Binder variants against a DUF2267 protein

The target is a DUF2267 domain-containing protein from Rhodobacterales.

Target sequence: MTMPWTYRHAQKEFRSFLADAKGRMGHVMESDNMTYTAVDGVLQVFRRRLTPPQVIAFGDAIPSLLRAMLVYNWRVDAVPLPFGTRAEMIREAQSLRKAHNITPLNVIEATAYALWRHSSHHDLERVLAGISPEAVAFWTVPGVSAKELEQRII

Starting minibinder sequence: SDDDAAADAQVDEWVQEMEAIFEANKDETNPDKLFDLFFEVAGKFWDAIQERFGAGLSDASVLMLEKKVFNVGHDSYWAIFDANN

In silico complex, binder last:
């Protein structure tokens, strides 16, 4: 049995995701390693607001390596936090790896930009609407056309 | 399915493979190469879990296997990164 298409596709997809996120975050993001750390912060911030069934449902709607990041060090029995203001949640993301904190102020929007461009919109919209209006708002990319956010062919 | 114990045993073997891969690269000082290695390893074993167990176990059970593999990879990656930088 060979695994090279599925394995290579997941890696190619994630590199494309990181390139989009990195470009959107701007010049301060010099490497995939830095971008990965910032994206991880956003995913952990969002995960903390979800019940376990919601984490599973969200994970099924996003790229497979992002699902890996979503469940890293996940405490399955934790009680969900309420959503905060955008500024509060950005600060939370910035605090998650203080020794390597390079997370820019636009981190949530930049991550959302990359996520929509690498996910089925039908699946992601359905899952987010099933969670809450705050979950929908978290992943909203203001000022970007629906055409620019269309899922990329990878 | 009720094959959770068999799945755990298989994933434990894969974890041992992962640990050997990271040990062989413990002196890697280039963070981009180390990140590429983590990427490859995580993707490989996640695809293997989905292929082997995705139909036979609950979604929650599969997610916990994926979490185990990713946690080992993530922790190994950062341990090597921190030791060499």
């Amino acid at each position: 049995m060979t695994m090279p298409w599925t394995y290579r596709h997941a890696q190619k997809e994630f590199r494309s995701f990181l390139a989009d996120a990195k470009g959107r975050m701007g010049h301060v993001m010099e490497s995939d390693n830095m971008t990965y750390t910032a994206v991880d912060g956003v995913l952990q911030v969002f995960r903390r607001r979800l019940t376990p069934p919601q984490v599973i449902a969200f994970g099924d709607a996003i790229p497979s390596l992002l699902r890996a990041m979503l469940v890293y060090n996940w405490r399955v029995d934790a009680v969900p936090l309420p959503f905060g203001t955008r500024a509060e949640m950005i600060r939370e993301a910035q605090s998650l790896r203080k020794a390597h904190n390079i997370t820019p102020l636009n981190v949530i929007e930049a991550t959302a930009y990359a996520l929509w461009r690498h996910s089925s919109h039908h699946d992601l919209e359905r899952v987010l609407a099933g969670i809450s209006p705050e979950a929908v708002a978290f992943w909203t990319v203001p000022g970007v056309s629906a055409k620019e956010l269309e899922q990329r062919i990878i | 399915s009720d094959d959770d114990a068999a799945a755990d045993a298989q994933v434990d073997e894969w974890v041992q493979e992962m640990e050997a891969i990271f040990e062989a690269n413990k002196d890697e000082t280039n963070p981009d190469k180390l990140f590429d290695l983590f990427f490859e390893v995580a993707g490989k074993f996640w695809d293997a879990i989905q292929e082997r167990f995705g139909a036979g176990l609950s979604d929650a059970s599969v997610l916990m296997l994926e979490k185990k593999v990713f946690n080992v990879g993530h922790d190994s990656y950062w341990a090597i990164f921190d030791a060499n930088n």

Every structure and outcome here comes from computation, and none has been measured in an experiment.

1. Can the binder swaps Asp59Lys and Asn71Lys be regarded as beneficial for engagement of the target? Yes, they are predicted to be beneficial, and this variant becomes the running best. Both lie in helix 3. Asp59 has no steady partner, whereas Lys59 forms a salt bridge with target Asp60. Lys71 rests against target Tyr72 as the asparagine does, and that ring gains contact with binder Lys67 while losing a hydrogen bond from binder Asp75. The new charge pair is a plausible cause, though neither swap is tested alone.

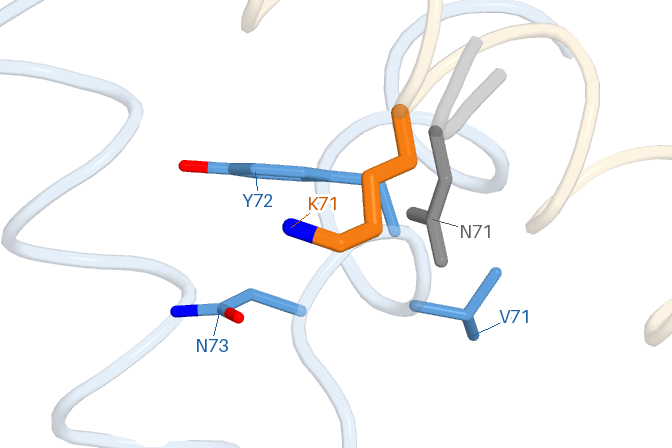
Asn71Lys is shown with the old side chain in gray, the new one in orange, and target Val71, Tyr72 and Asn73 in blue. Here and below, any dashes link polar atoms that lie close in one sampled model; only those that persist from model to model count as bonds in the text.

2. Is the Phe70Val and Asp82Ser variant worse at binding than the running best? Yes, it is predicted to be far worse. In the running best, Phe70 on helix 3 nestles among target Tyr36, Ala68, Met69 and Tyr72, while Asp82 pairs with target Arg97 and hydrogen-bonds to His100. The variant cannot be placed reliably on the target. Valine may be too small for that hydrophobic patch, but the lost charge could also matter.

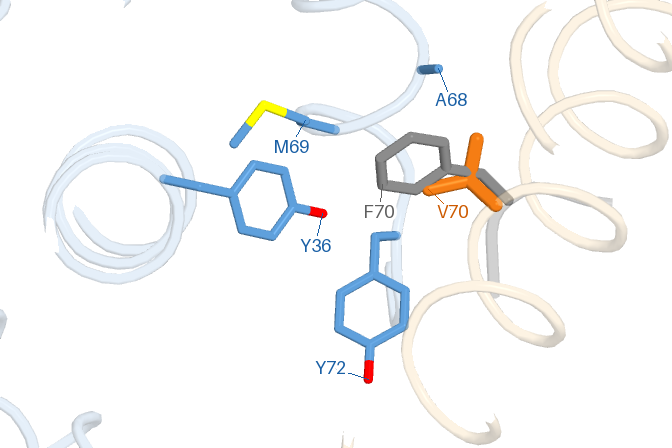
Phe70Val is shown with target Tyr36, Ala68, Met69 and Tyr72.

3. Would the binder bind better or worse after Phe70Ile alone? Worse, according to the prediction. Isoleucine still reaches target Ala68 and Tyr72 but misses Tyr36 and Met69, and binder Asp82 loses its hydrogen bond to target His100. Being hydrophobic seems insufficient here, since the patch apparently calls for the breadth of a ring.

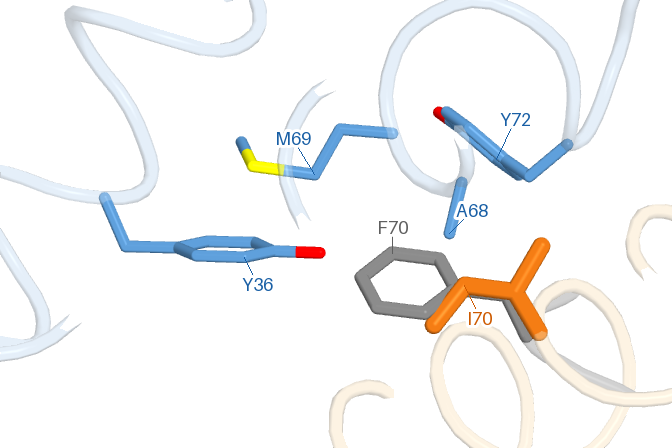
Phe70Ile appears beside target Tyr36, Ala68, Met69 and Tyr72.

4. Can Glu40Ile with Lys67Tyr be regarded as beneficial? No, the pair is predicted to be strongly detrimental. On helix 2, Glu40 has a backbone hydrogen bond with target Tyr7, whereas Ile40 only grazes target Gln11. On helix 3, Tyr67 keeps the lysine's contacts with target Val71 and Tyr72 but loses Trp74. Binder Trp46, Phe70 and Trp78 also shed some packing, which suggests a wider disturbance that a restored hydrogen bond from binder Asp75 does not offset.

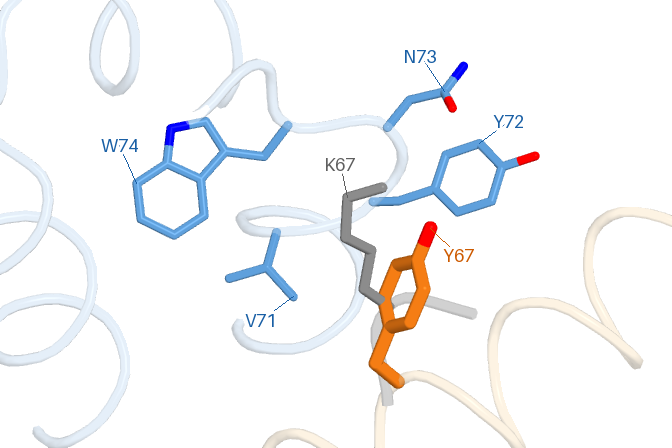
Lys67Tyr is drawn with target Val71, Tyr72, Asn73 and Trp74.

5. Is the Phe70Glu variant worse at binding than the running best? Yes, much worse in the prediction. No dependable complex emerges, so the glutamate's contacts are unknown. It replaces a ring lying against target Tyr36, Ala68, Met69 and Tyr72, where a carboxylate would probably give up its surrounding water and get little packing in return.

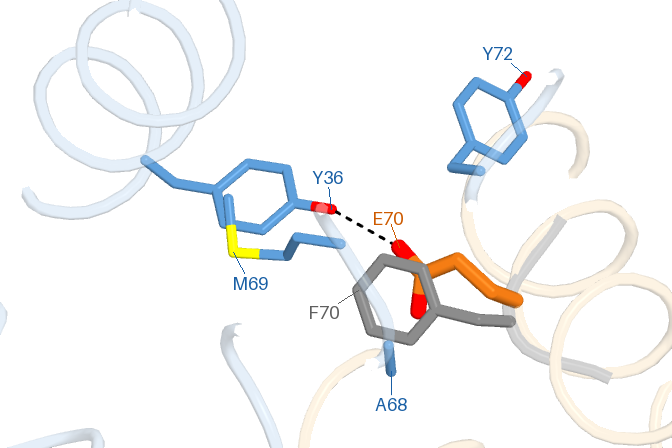
Phe70Glu is shown among target Tyr36, Ala68, Met69 and Tyr72.

6. Would the binder bind better or worse after Phe35Ile and Phe38Ile? It is expected to bind far worse. Both helix 2 rings touch target Tyr36, and Phe35 also covers target Leu18, Asp32 and Asn33. With the isoleucines, the binder's placement becomes uncertain. Shorter, branched side chains may fail to span this surface, though the blame cannot be divided between them.

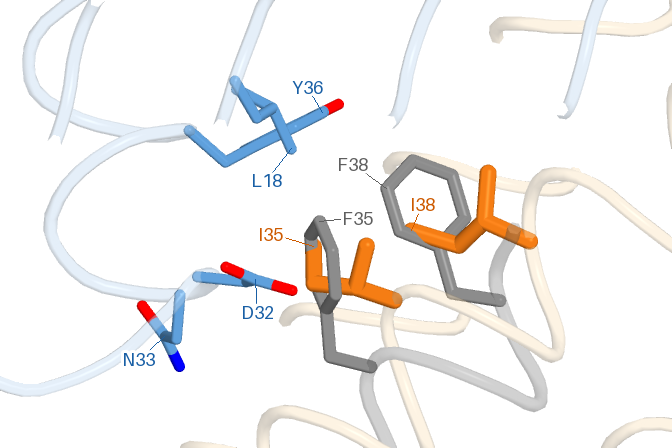
Phe35Ile and Phe38Ile appear with target Leu18, Asp32, Asn33 and Tyr36.

7. Can Phe39His with Lys67His be regarded as beneficial for engaging the target? No, the computed effect is severely detrimental. Phe39 on helix 2 lies against target Gln11, Phe14, Arg15 and Leu65, while Lys67 runs along target Val71, Tyr72 and Trp74. The variant yields no trustworthy arrangement to inspect. Histidine may be too polar for the first site, or a poor substitute for lysine's long, flexible chain at the second.

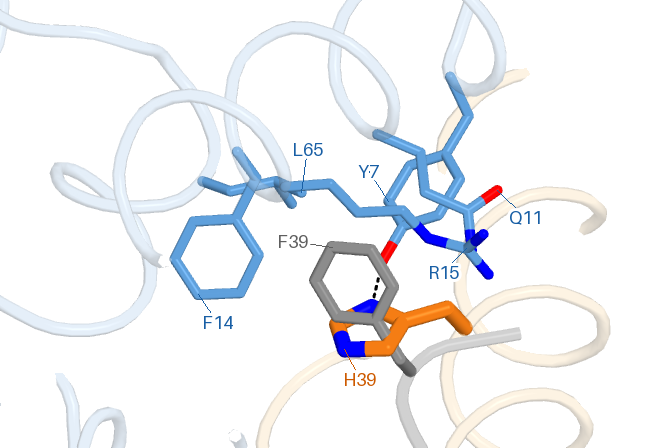
Phe39His is drawn with target Tyr7, Gln11, Phe14, Arg15 and Leu65.

8. Is the Phe35Val and Ala60Leu variant worse at binding than the running best? Yes, it is modelled as worse. Val35 retains target Asn33 but gives up Leu18, Asp32 and Tyr36. On helix 3, Leu60 settles against target Ile56 and Trp74, where alanine only brushes Ile56. That added packing apparently fails to make up for the missing ring and for hydrogen bonds lost at binder Asp47 and Asp82.

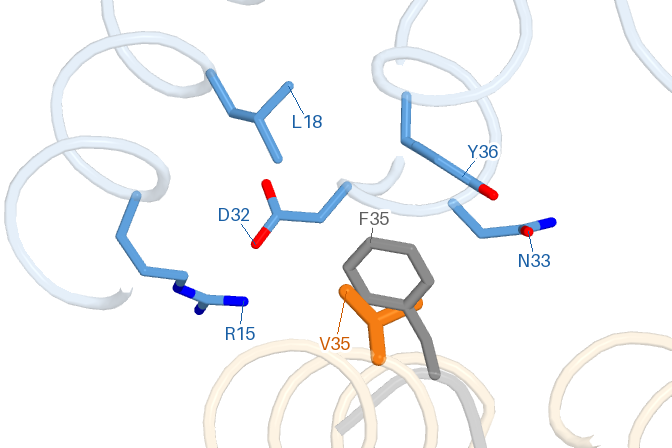
Phe35Val is shown with target Arg15, Leu18, Asp32, Asn33 and Tyr36.

9. Would the binder bind better or worse after Lys71Leu and Trp78Asn? Worse, the prediction suggests. Leu71 preserves the contact with target Tyr72. Further along helix 3, Trp78 leans on target Arg97 and His100, whereas Asn78 merely skims Lys98, and binder Asp82 loses its hydrogen bond to target His100. Removing the large ring looks the likelier cause, although the swaps come together.

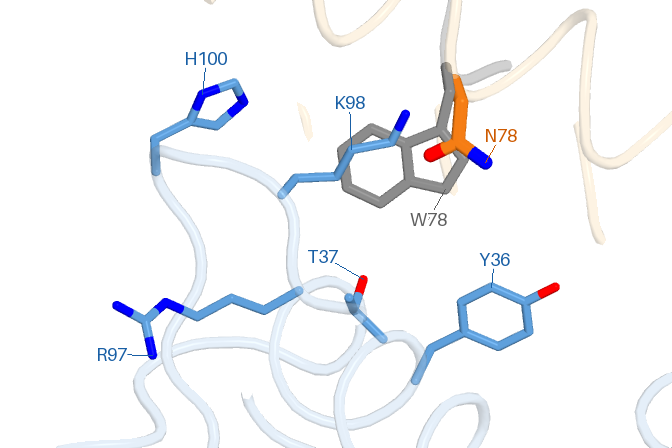
Trp78Asn appears with target Tyr36, Thr37, Arg97, Lys98 and His100.

10. Can Phe35Asp with Phe81Leu be regarded as beneficial? No, it is predicted to be detrimental. Asp35 trades the ring's broad packing for glancing contact with target Arg15 and Asn33, and may put a negative charge uncomfortably near target Asp32. Leu81, late in helix 3, leaves target His100 and hardly reaches Asn33. Binder Phe38 and Phe70 also come away from target Tyr36, so the effect seems to spread beyond the swapped positions.

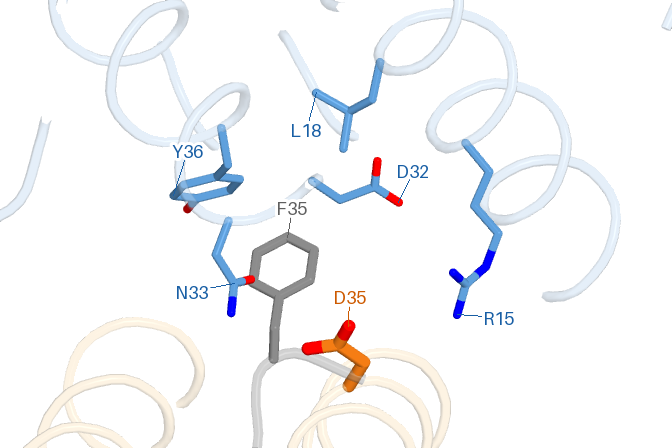
Phe35Asp is drawn beside target Arg15, Leu18, Asp32, Asn33 and Tyr36.

11. Is the Phe39Trp and Phe81Gln variant worse at binding than the running best? No, they are predicted to be comparable, and neither swap is kept. Trp39 holds on to target Phe14 and Leu65 and exchanges Gln11 and Arg15 for Tyr36. Gln81 makes only faint contact with target Asn33 and His100, where phenylalanine sits against His100. Unless opposing effects cancel, position 39 accepts another hydrophobic shape and the ring at 81 is dispensable.

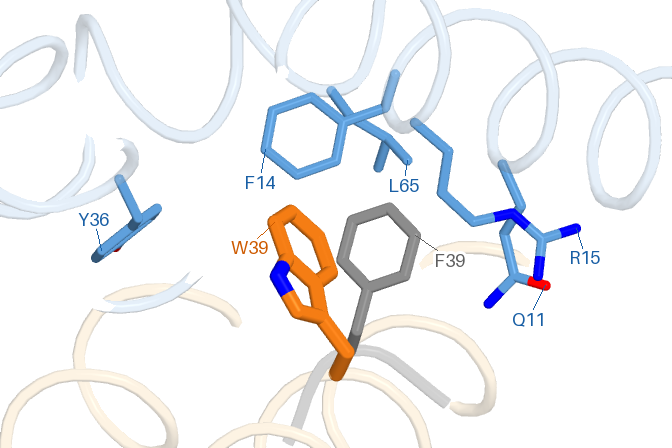
Phe39Trp is shown with target Gln11, Phe14, Arg15, Tyr36 and Leu65.

12. Would the binder bind better or worse after Pro31Thr and His74Phe? Far worse, as modelled. Pro31 on helix 2 scarcely meets target Asn33, but His74 on helix 3 both touches and hydrogen-bonds to target Tyr36 and Tyr72. The variant has no well-defined position on the target. Phenylalanine cannot supply those hydrogen bonds, which may explain the drop, although replacing proline could also alter the binder's shape.

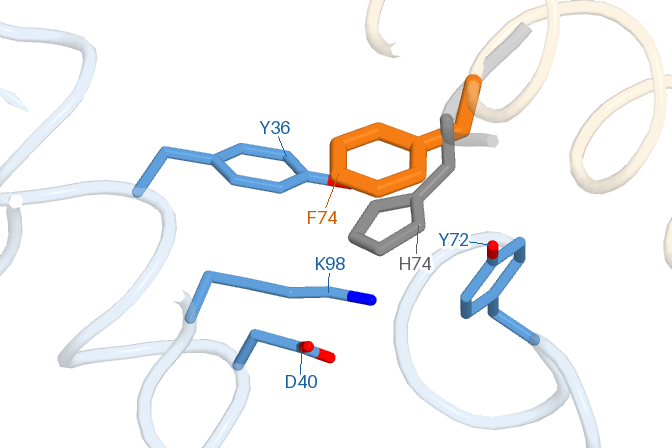
His74Phe appears among target Tyr36, Asp40, Tyr72 and Lys98.

13. Can Phe70Leu with Lys71Asn be regarded as beneficial for engagement? No, the predicted effect is highly detrimental. The complex is too uncertain for its contacts to be read. Asn71 restores the starting residue, which can lie against target Tyr72, so suspicion falls mainly on the loss of the ring spanning target Tyr36, Ala68, Met69 and Tyr72. That inference agrees with the result for Phe70Ile alone.

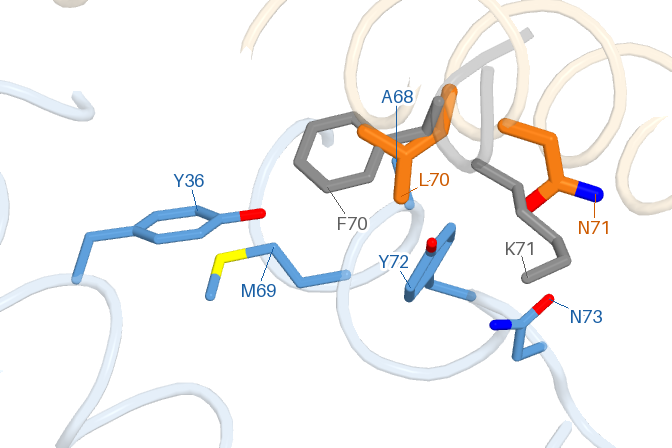
Phe70Leu and Lys71Asn are drawn with target Tyr36, Ala68, Met69, Tyr72 and Asn73.

14. Is the Leu63Ser and Lys71Leu variant worse at binding than the running best? Yes, it is computed to be much worse. Leu63 on helix 3 normally fits against target Arg67 and Val71, and the variant finds no convincing way to sit on the target. Since Leu71 maintains contact with target Tyr72 in variant 9, the small, polar serine is the stronger suspect, as it would leave nonpolar surface uncovered.

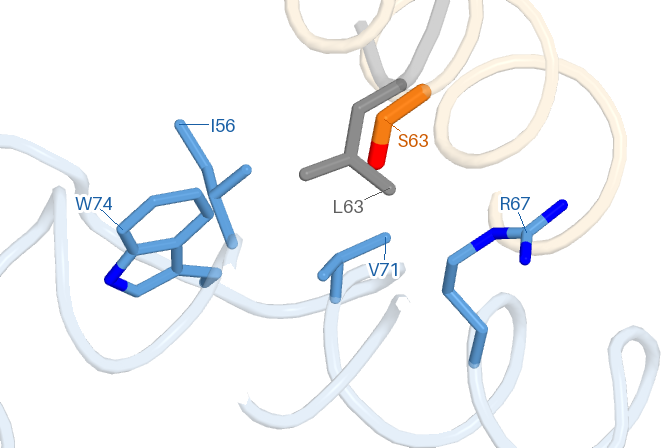
Leu63Ser is shown with target Ile56, Arg67, Val71 and Trp74, the variant being superimposed on the earlier design's pose.

15. Would the binder bind better or worse after Phe39Val and Asp82Gly? Better, by prediction, and both swaps enter the running best. Val39 keeps target Gln11, Phe14 and Arg15 while releasing Leu65, and Gly82 abandons the links to target Arg97 and His100. Binder Asp36 gains a backbone hydrogen bond with target Arg15, binder Trp78 moves from target Arg97 and His100 to Lys98, and binder Phe81 picks up target Ala99. The smaller residues may let the helices settle more comfortably, but these mixed gains and losses do not clearly explain the improvement.

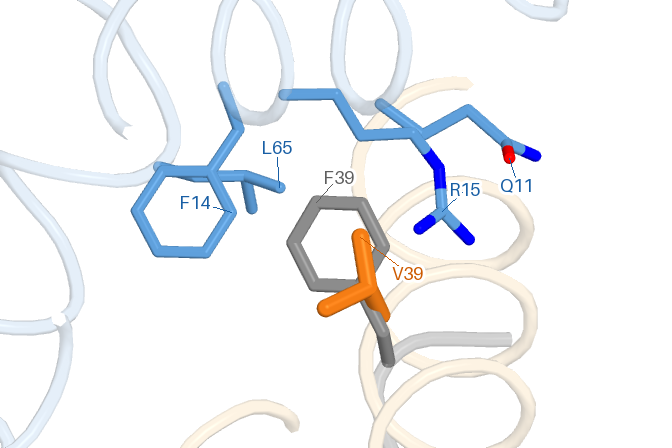
Phe39Val appears beside target Gln11, Phe14, Arg15 and Leu65.

16. Can Trp46Leu be regarded as beneficial for engagement of the target? Yes, it is predicted to be greatly beneficial, and it joins the running best. Trp46 on helix 2 contacts target Ala10, Ser64, Leu65, Arg67 and Ala68 and hydrogen-bonds to Ser64, while leucine touches only Leu65 and Ala68. Binder Asp47 leaves target Tyr7 and bonds to the backbone of Ala10, binder Leu63 reaches target Ile56, and binder Met64 meets target Trp74. The bulky tryptophan may prop the surfaces apart, so a residue rich in contacts can still be a poor fit.

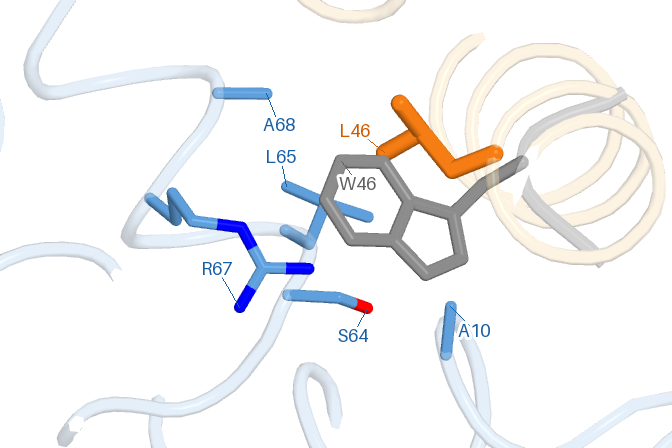
Trp46Leu is drawn with target Ala10, Ser64, Leu65, Arg67 and Ala68.

17. Is the Lys59Ser and Lys71Asn variant worse at binding than the running best? No, their predicted binding is comparable, so the lysines stay. Ser59 replaces the salt bridge to target Asp60 with a hydrogen bond. Asn71 remains against target Tyr72, which regains binder Asp75 but loses packing from binder Lys67 and a hydrogen bond from binder His74. The gain in variant 1 may therefore owe more to removing a negative charge near target Asp60 than to lysine itself.

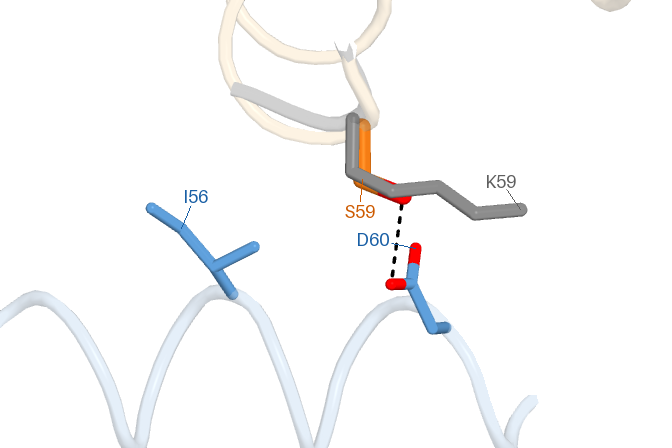
Lys59Ser is shown next to target Ile56 and Asp60.

18. Would the binder bind better or worse after Phe35Tyr? Neither, it is expected to be similar, and Phe35 is retained. Tyrosine covers the same target residues, Leu18, Asp32, Asn33 and Tyr36. New hydrogen bonds from binder Asp47 and Glu51 to target Arg8 and Tyr7, respectively, bring no evident advantage. The ring seems to be what matters, with the hydroxyl simply tolerated.

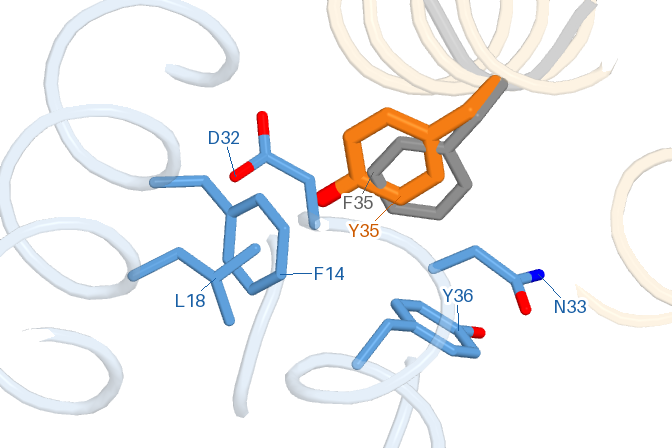
Phe35Tyr appears with target Phe14, Leu18, Asp32, Asn33 and Tyr36.

19. Can Leu63His with Phe70Arg be regarded as beneficial? No, the pair is modelled as sharply detrimental. His63 loses target Val71 while adding Gly59, Asp60 and a hydrogen bond to Arg67. Arg70 hydrogen-bonds to target Tyr36 and forms a salt bridge with Asp40, but lacks the ring's packing against Tyr36 and Leu65. These polar links probably fail to repay the cost of burying polar groups where hydrophobic side chains fit.

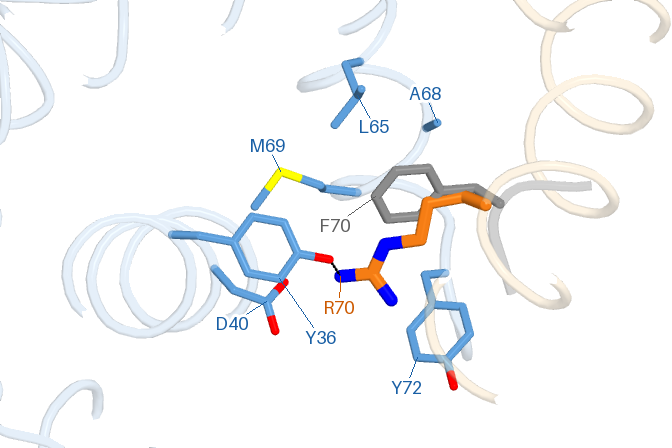
Phe70Arg is drawn among target Tyr36, Asp40, Leu65, Ala68, Met69 and Tyr72.

The best design overall is variant 16, which carries Phe39Val, Trp46Leu, Asp59Lys, Asn71Lys and Asp82Gly. It is predicted to bind far better than the start, and its interface is modelled with confidence.

Final sequence: SDDDAAADAQVDEWVQEMEAIFEANKDETNPDKLFDLFVEVAGKFLDAIQERFGAGLSKASVLMLEKKVFKVGHDSYWAIFGANN

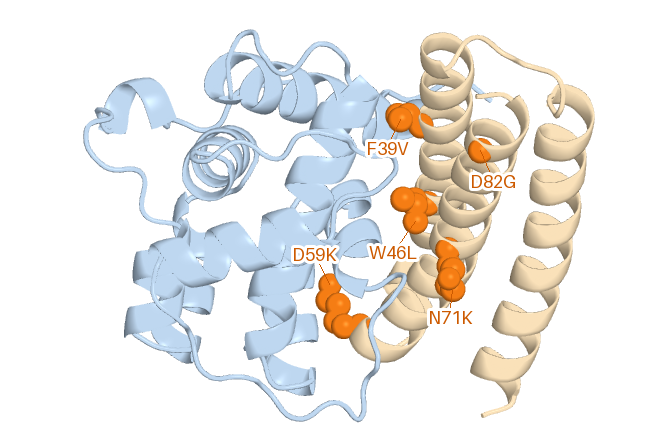
The whole final complex is shown with the target in pale blue, the binder in pale orange and the side chains that differ from the start as orange spheres.

The predictions favor a binder whose helices 2 and 3 present a well-fitted hydrophobic face. Binder position 70 does best as phenylalanine, spread over target Tyr36, Leu65, Ala68, Met69 and Tyr72, and binder position 35 as phenylalanine or tyrosine. Paired swaps suggest, less directly, keeping binder Phe38 and Trp78 as rings, Leu63 as a hydrophobe, Lys67 as a long chain and His74 as a hydrogen-bonding partner for the target's tyrosines.

Elsewhere on the binder, the predictions favor restraint. Leucine is much preferred to tryptophan at 46, valine suffices at 39 alongside glycine at 82, and lysine or serine suits 59, opposite target Asp60. They argue against an acid at 59, excess bulk at 46, aliphatic or charged replacements for the rings at 35 and 70, and giving up central hydrophobic packing for extra polar contacts.